Designing a nanobody against a Vibrio DUF2799 domain-containing protein

The target was a DUF2799 domain-containing protein from Vibrio, or possibly one domain of it: MKNIEIKWTKKAAVICCVLALTACANTSEDYAKAGDWTSVGYSDGVKGKPHRTAGDFKGYDTVNVNDYAQGYLKGVKEYCNPNHAYQIGLSGNYYEGVCEGTPDSQKFRMEWQRGWSDSQLNK

The starting nanobody, numbered sequentially rather than by an antibody scheme, was: QVQLVESGGGLVQAGGSLRLSCAASGYTDSIEWVGWFRQAPGKEREGVAAMFLLDDDTLYADSVKGRFTISRDKGKNTVYLQMDSLKPEDTATYYCAARLRSSSSRGKLQWGQGTQVTVSS

Predicted starting complex, target first:
Amino acid sequence: MKNIEIKWTKKAAVICCVLALTACANTSEDYAKAGDWTSVGYSDGVKGKPHRTAGDFKGYDTVNVNDYAQGYLKGVKEYCNPNHAYQIGLSGNYYEGVCEGTPDSQKFRMEWQRGWSDSQLNK
Amino acid sequence: QVQLVESGGGLVQAGGSLRLSCAASGYTDSIEWVGWFRQAPGKEREGVAAMFLLDDDTLYADSVKGRFTISRDKGKNTVYLQMDSLKPEDTATYYCAARLRSSSSRGKLQWGQGTQVTVSS
């Protein structure tokens, strides 16, 4: 009896961990469908994507541009940390220039380029 | 669509102070942040300070921390750079630049014309 309960409990725990991991991988489209424009903005900013413009919002009936801008700013501040730039470049993620205008942008760009160059050497 | 005009540069003795202004006009609601940059003769342009206009958060280059303060006057669409404890190595042309919400993937900024700061020893 105890062995059966333990086996089922371990399997349930594994299933829960898998489901939690997939739930953390929501797309920005999922956030937009839910009307969560702060999360849409954050997703764009933390990935280093440019701030969306009016044309990029075509196809949505209701857009909270202020919520988007707030989420975007939070995400881009996290993205533009120079300590992350080497790994971003090493991963083969292209730098779109979204950090330009800050004092650390030159350091970010140099570290990103170093990682990008190393990613090309490992091909 | 956005114009920036710097002012407040000049000649000052080492240890002195200056306040630079960056007046924005045009479609200023599109500005995400304003940065101050400087370029000395024969050197590459470098970032000095920036202010995010949505939340007033600020960033500084290590070389100016504790000596320079960025601030703004929302009513005048003007960003300031207060420069204290100036050193001869702060001598440069100072530029303000704005990053707009619609900026391209190439990191394009809107630039002012520049104002000269000269710090004599």

All structures and effects described here are a model's predictions, plausible but untested by experiment.

The first candidate changed the binder's leucine 54 to valine and aspartate 55 to serine in CDR2, and arginine 101 to glycine in CDR3. On the target, the leucine had touched Ala69, Gln70 and Leu73, the aspartate Leu73 and Lys77, and the arginine His51. Predicted affinity decreased sharply. The nanobody could not be placed reliably, perhaps because the smaller residues gave up both packing and a salt bridge to Lys77.

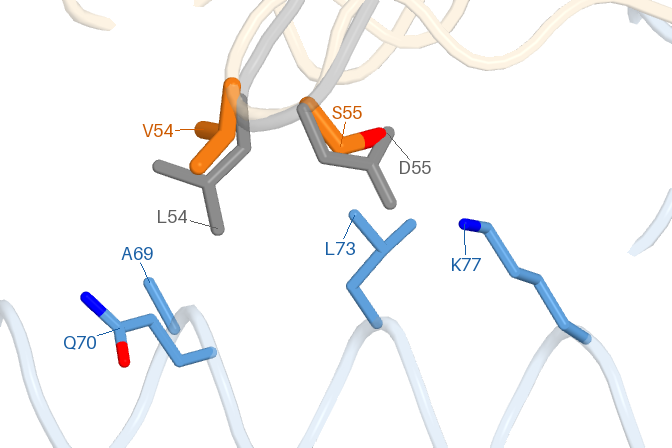
Leucine 54 to valine and aspartate 55 to serine are overlaid on the parent pose near target Leu73 and Lys77, with old side chains gray, new ones orange and target residues blue. Throughout, dashed lines are the polar contacts of just the one model drawn; a bond that most other predictions lack is treated as absent in the text.

Next came tryptophan 33 to leucine in CDR1, with arginine 101 to glutamine. The tryptophan had touched target Val76 and Gly101 and hydrogen-bonded to the Glu100 backbone, while the arginine lay against His51. Predicted affinity increased, and this became the parent sequence. Leu33 kept only the Gly101 contact, but Gln101 added a hydrogen bond to target His51. That bond may have helped, though neither change was tested alone.

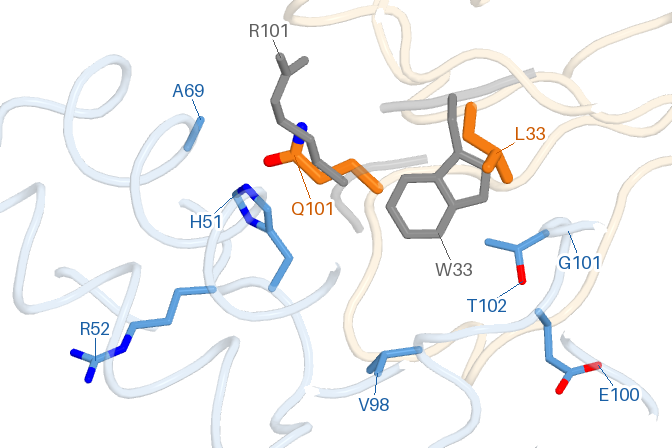
Tryptophan 33 to leucine and arginine 101 to glutamine appear with target His51, Glu100 and Gly101.

The third candidate combined alanine 50 to asparagine and aspartate 55 to asparagine in CDR2 with serine 103 to threonine in CDR3. The alanine had rested on target Pro103, the aspartate had paired with Lys77, and the serine had grazed the region around Thr53. The predicted effect was strongly negative. No dependable pose emerged; possibly Asn50 crowded the proline, or neutral Asn55 could not hold the lysine.

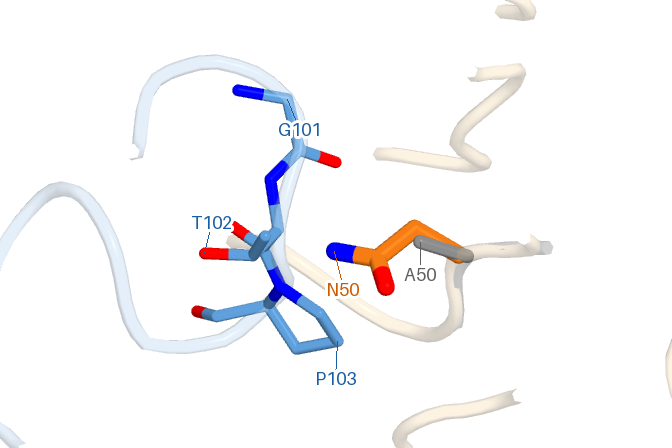
Alanine 50 to asparagine is overlaid on the parent pose beside target Pro103.

Another candidate changed leucine 33 to tyrosine, leucine 54 to glutamate and, in CDR3, leucine 109 to glutamate. Leu33 and Leu109 had met target Gly101, Leu109 also Glu100, and Leu54 the helix carrying Leu73. Predicted affinity decreased greatly, leaving no trustworthy pose. Burying charges where leucines had packed was probably costly, especially beside the acidic Glu100.

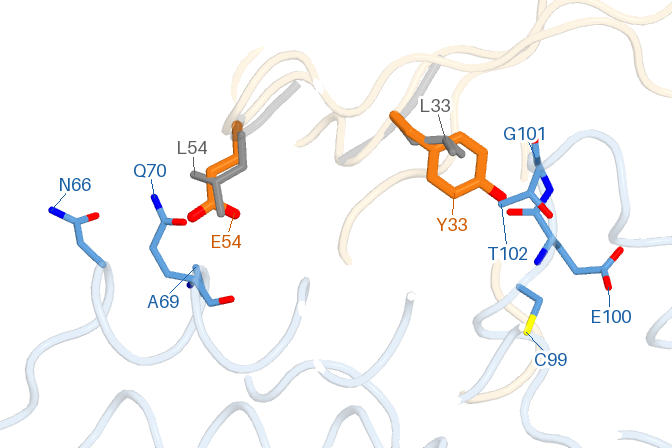
Leucine 33 to tyrosine and leucine 54 to glutamate are superimposed on the parent pose near target Ala69, Gln70 and Gly101.

Within CDR3, arginine 99 to tyrosine was paired with glutamine 101 to arginine. The old residues had contacted target Val98 and His51, respectively. A large decrease in predicted affinity followed, and the placement became uncertain. Since the starting design had accommodated Arg101, the bulky ring at 99 was the likelier cause.

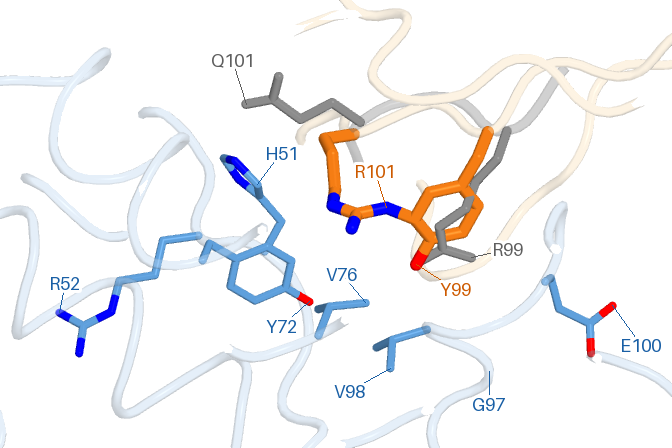
Arginine 99 to tyrosine and glutamine 101 to arginine appear with target His51 and Val98.

The sixth candidate changed aspartate 57 to glutamine in CDR2 and serine 103 to threonine. The aspartate had formed a salt bridge with target Lys77, while the serine only brushed the surface. The predicted effect was heavily negative. Thr103 stayed marginal, and Gln57 still touched the lysine but without the bridge, suggesting that charge mattered beyond simple contact.

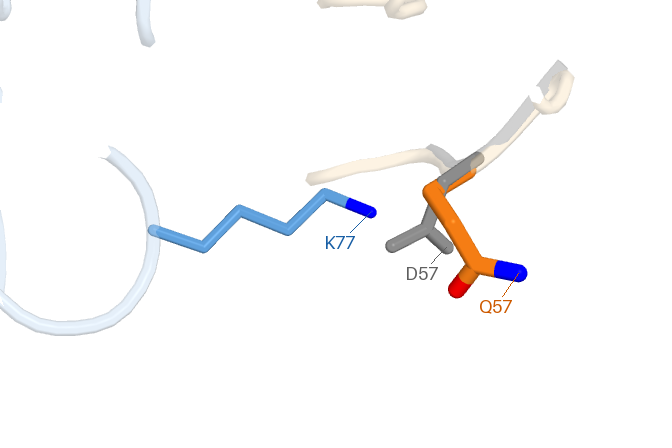
Aspartate 57 to glutamine is shown beside target Lys77.

Then came phenylalanine 52 to threonine with aspartate 57 to phenylalanine, both in CDR2. The original ring had lain against target Leu73 and Lys77, the lysine that the aspartate also held. Predicted affinity decreased steeply. With no credible pose, the reason remained a guess, but the changes removed both a broad packing surface and a complementary charge.

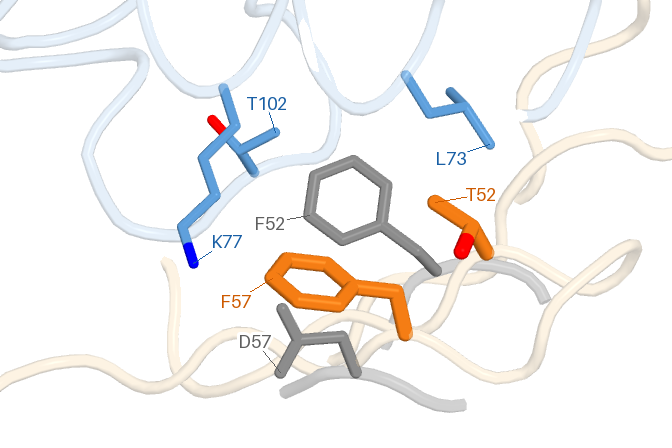
Phenylalanine 52 to threonine and aspartate 57 to phenylalanine appear with target Leu73, Lys77 and Thr102.

Also in CDR2, aspartate 55 to histidine accompanied leucine 59 to glycine. The aspartate had engaged target Leu73 and Lys77, and the leucine Thr102 and Pro103. The predicted effect was very negative. His55 met target Gln70 instead, Gly59 scarcely reached Pro103, and binder Phe52 and Leu54 lost helix contacts. Removing two supports seemed to have shifted the loop's footing.

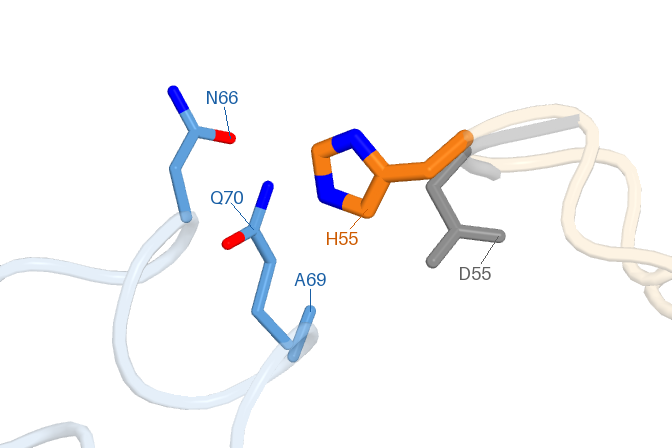
Aspartate 55 to histidine is shown near target Asn66, Ala69 and Gln70, with the old binder laid onto the new pose.

The ninth candidate carried aspartate 57 to tyrosine, serine 103 to alanine and leucine 109 to phenylalanine. These residues had, in order, bridged to target Lys77, skimmed Thr53 and its neighbors, and covered Glu100 and Gly101. Predicted affinity decreased markedly. Both new rings kept their predecessors' packing partners, and Ala103 settled against Thr53. However, target Lys77 lost a salt bridge and its contact with binder Phe52, which may explain the result.

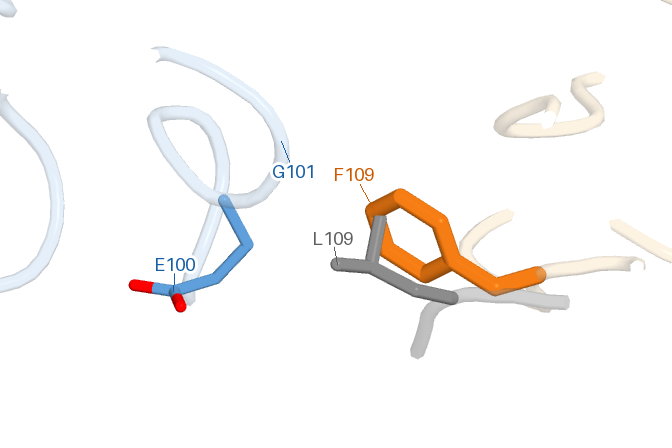
Leucine 109 to phenylalanine is shown against target Glu100 and Gly101.

Aspartate 57 to tryptophan was then tried with arginine 106 to phenylalanine in CDR3. Both old residues had made salt bridges, to target Lys77 and Glu96 respectively. The predicted effect was negative. Trp57 leaned on the lysine, and Phe106 on target Pro50, Glu96 and Val98. This new packing may have partly offset the missing charge pairs.

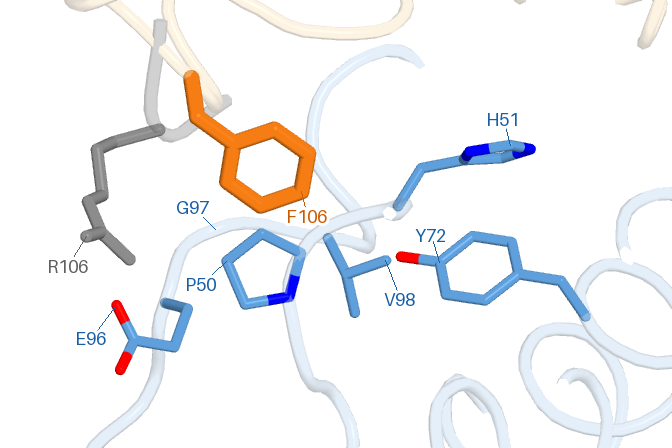
Arginine 106 to phenylalanine appears among target Pro50, Glu96 and Val98.

The next candidate changed leucine 54 to valine and, in CDR3, glycine 107 to alanine. The leucine had spanned target Ala69, Gln70 and Leu73, while the glycine had hardly touched Glu96, Gly97 and Glu100. Predicted affinity decreased substantially. Val54 reached only Gln70, Ala107 made no lasting contact, and binder Asp55 lost its bridge to Lys77. Valine was perhaps too short, although replacing a flexible glycine could also have strained CDR3.

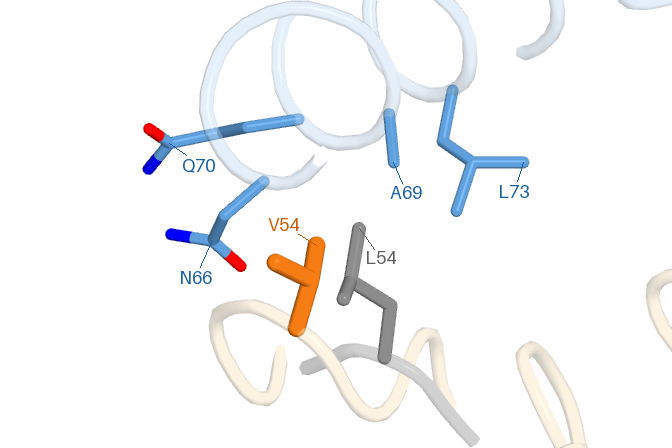
Leucine 54 to valine is shown with target Ala69, Gln70 and Leu73.

Phenylalanine 52 to arginine followed, together with arginine 106 to phenylalanine. The ring had touched target Leu73 and Lys77, and the arginine had paired with Glu96. The predicted effect was severely negative, and no pose was convincing. A positive charge at 52 would plausibly repel the target lysine.

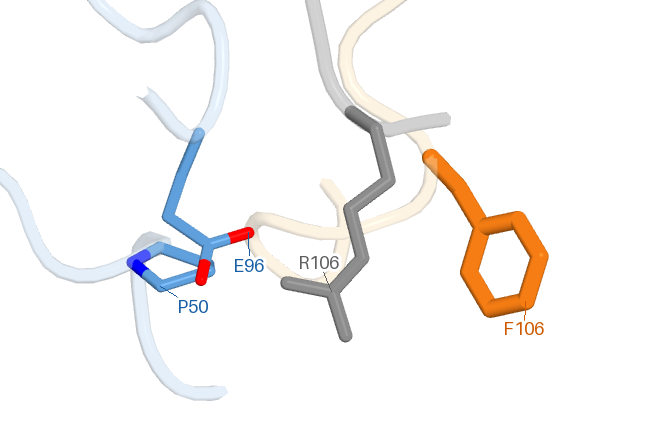
Arginine 106 to phenylalanine is overlaid on the parent pose near target Pro50 and Glu96.

The thirteenth candidate joined leucine 33 to phenylalanine with aspartate 55 to glutamine. The leucine had sat on target Gly101, and the aspartate against Leu73 and Lys77. There was a large decrease in predicted affinity, without a reliable pose. Position 33 had once held a larger tryptophan, so the lost charge at 55 seemed a better explanation than bulk.

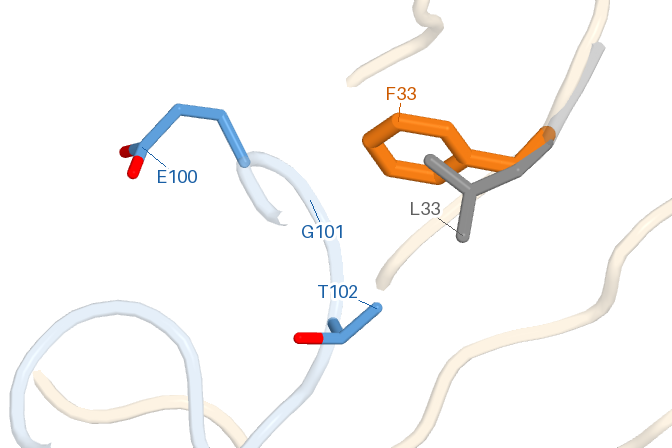
Leucine 33 to phenylalanine is superimposed on the parent pose beside target Glu100, Gly101 and Thr102.

Another candidate combined phenylalanine 52 to arginine, arginine 99 to tyrosine and leucine 109 to isoleucine. On the target, the first had touched Leu73 and Lys77, the second Val98, and the third Glu100 and Gly101. Predicted affinity decreased sharply, and the complex was poorly defined. Arg52 and Tyr99 had each appeared in earlier losses, so little could be inferred about the isoleucine.

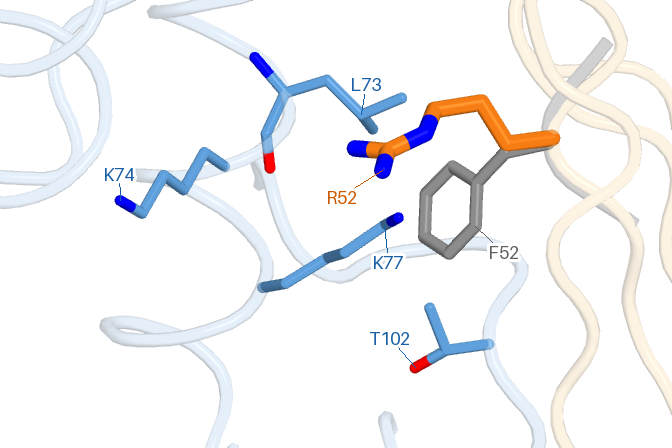
Phenylalanine 52 to arginine is overlaid on the parent pose near target Leu73, Lys74 and Lys77.

The fifteenth candidate changed phenylalanine 52 to leucine, aspartate 57 to glutamate and arginine 106 to serine. The first two had shared target Lys77, and the arginine had bridged to Glu96. The predicted effect was strongly negative. Glu57 preserved its salt bridge, but Leu52 retained only Leu73 and Ser106 had no stable partner. Binder Asp55 also lost its bridge and Gln101 its hydrogen bond, so one retained charge was apparently insufficient.

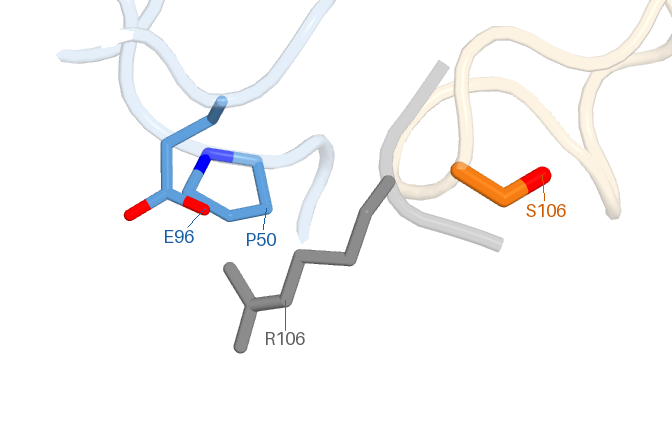
Arginine 106 to serine is shown with target Pro50 and Glu96.

Next were phenylalanine 52 to tyrosine, arginine 99 to lysine and glutamine 101 to lysine. The ring had met target Leu73 and Lys77, the arginine had touched Val98, and the glutamine had hydrogen-bonded to His51. The predicted effect was positive, making this the parent sequence. Tyr52 kept both contacts, Lys99 added a hydrogen bond to the Val98 backbone, and Lys101 touched His51 without the earlier bond. Keeping the ring while gaining a backbone bond may have helped, but no single change could be credited.

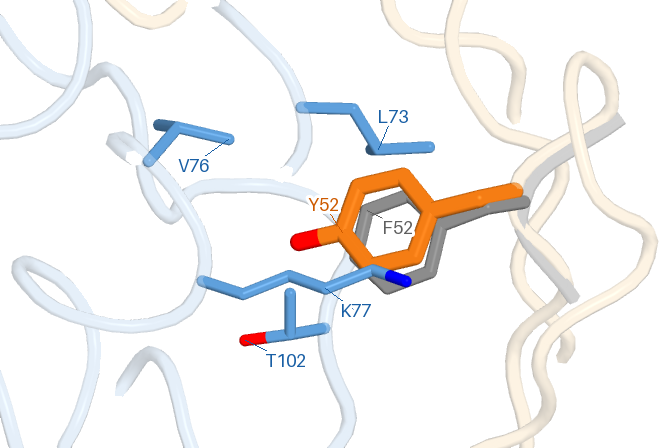
Phenylalanine 52 to tyrosine appears with target Leu73, Val76 and Lys77.

On that parent sequence, glycine 35 to aspartate in CDR1 came with lysine 101 to leucine. The glycine had just grazed target Gly101, and the lysine had rested on His51. Predicted affinity decreased greatly. Both new residues packed against those same partners, but binder Ala50 lost target Pro103 and binder Leu109 lost Glu100. The added acid may have crowded or repelled that target loop.

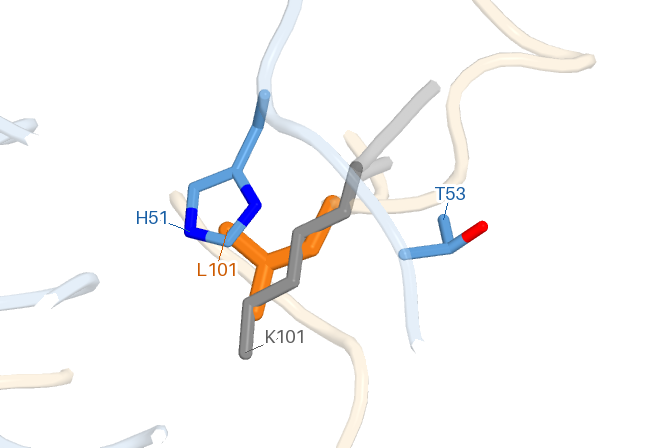
Lysine 101 to leucine is shown beside target His51 and Thr53.

The best design overall was the sixteenth candidate, carrying Leu33, Tyr52, Lys99 and Lys101, with a confidently modelled interface and a large increase in predicted affinity over the start: QVQLVESGGGLVQAGGSLRLSCAASGYTDSIELVGWFRQAPGKEREGVAAMYLLDDDTLYADSVKGRFTISRDKGKNTVYLQMDSLKPEDTATYYCAAKLKSSSSRGKLQWGQGTQVTVSS

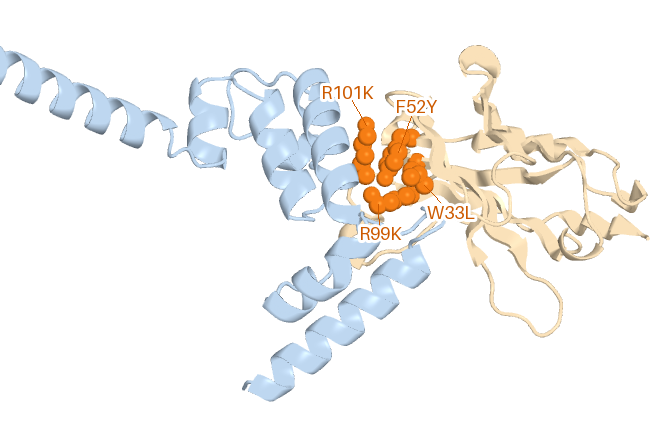
The final complex shows the target in pale blue and the binder in pale orange, with side chains that differ from the start as orange spheres.

Taken together, the predictions favored a binder that held the target's helix through CDR2. That meant aspartates at 55 and 57 paired with target Lys77, phenylalanine or tyrosine at 52 over Leu73 and Lys77, and leucine at 54 reaching Ala69, Gln70 and Leu73. Against the target loop from Glu100 to Pro103, they favored nonpolar binder residues: Leu33, framework Phe37, Ala50, Leu59 and Leu109. Long polar or basic side chains suited binder positions 99 and 101, facing target Val98 and His51, and framework Glu44 supplied a hydrogen bond to target Gln106.

The predictions disfavored candidates that neutralized either CDR2 aspartate at 55 or 57, removed the ring at 52, shortened Leu54 or Leu59, put tyrosine at 99, replaced Arg106, or added acids near target Glu100. Because every candidate carried several changes, these preferences remained inferences from combinations.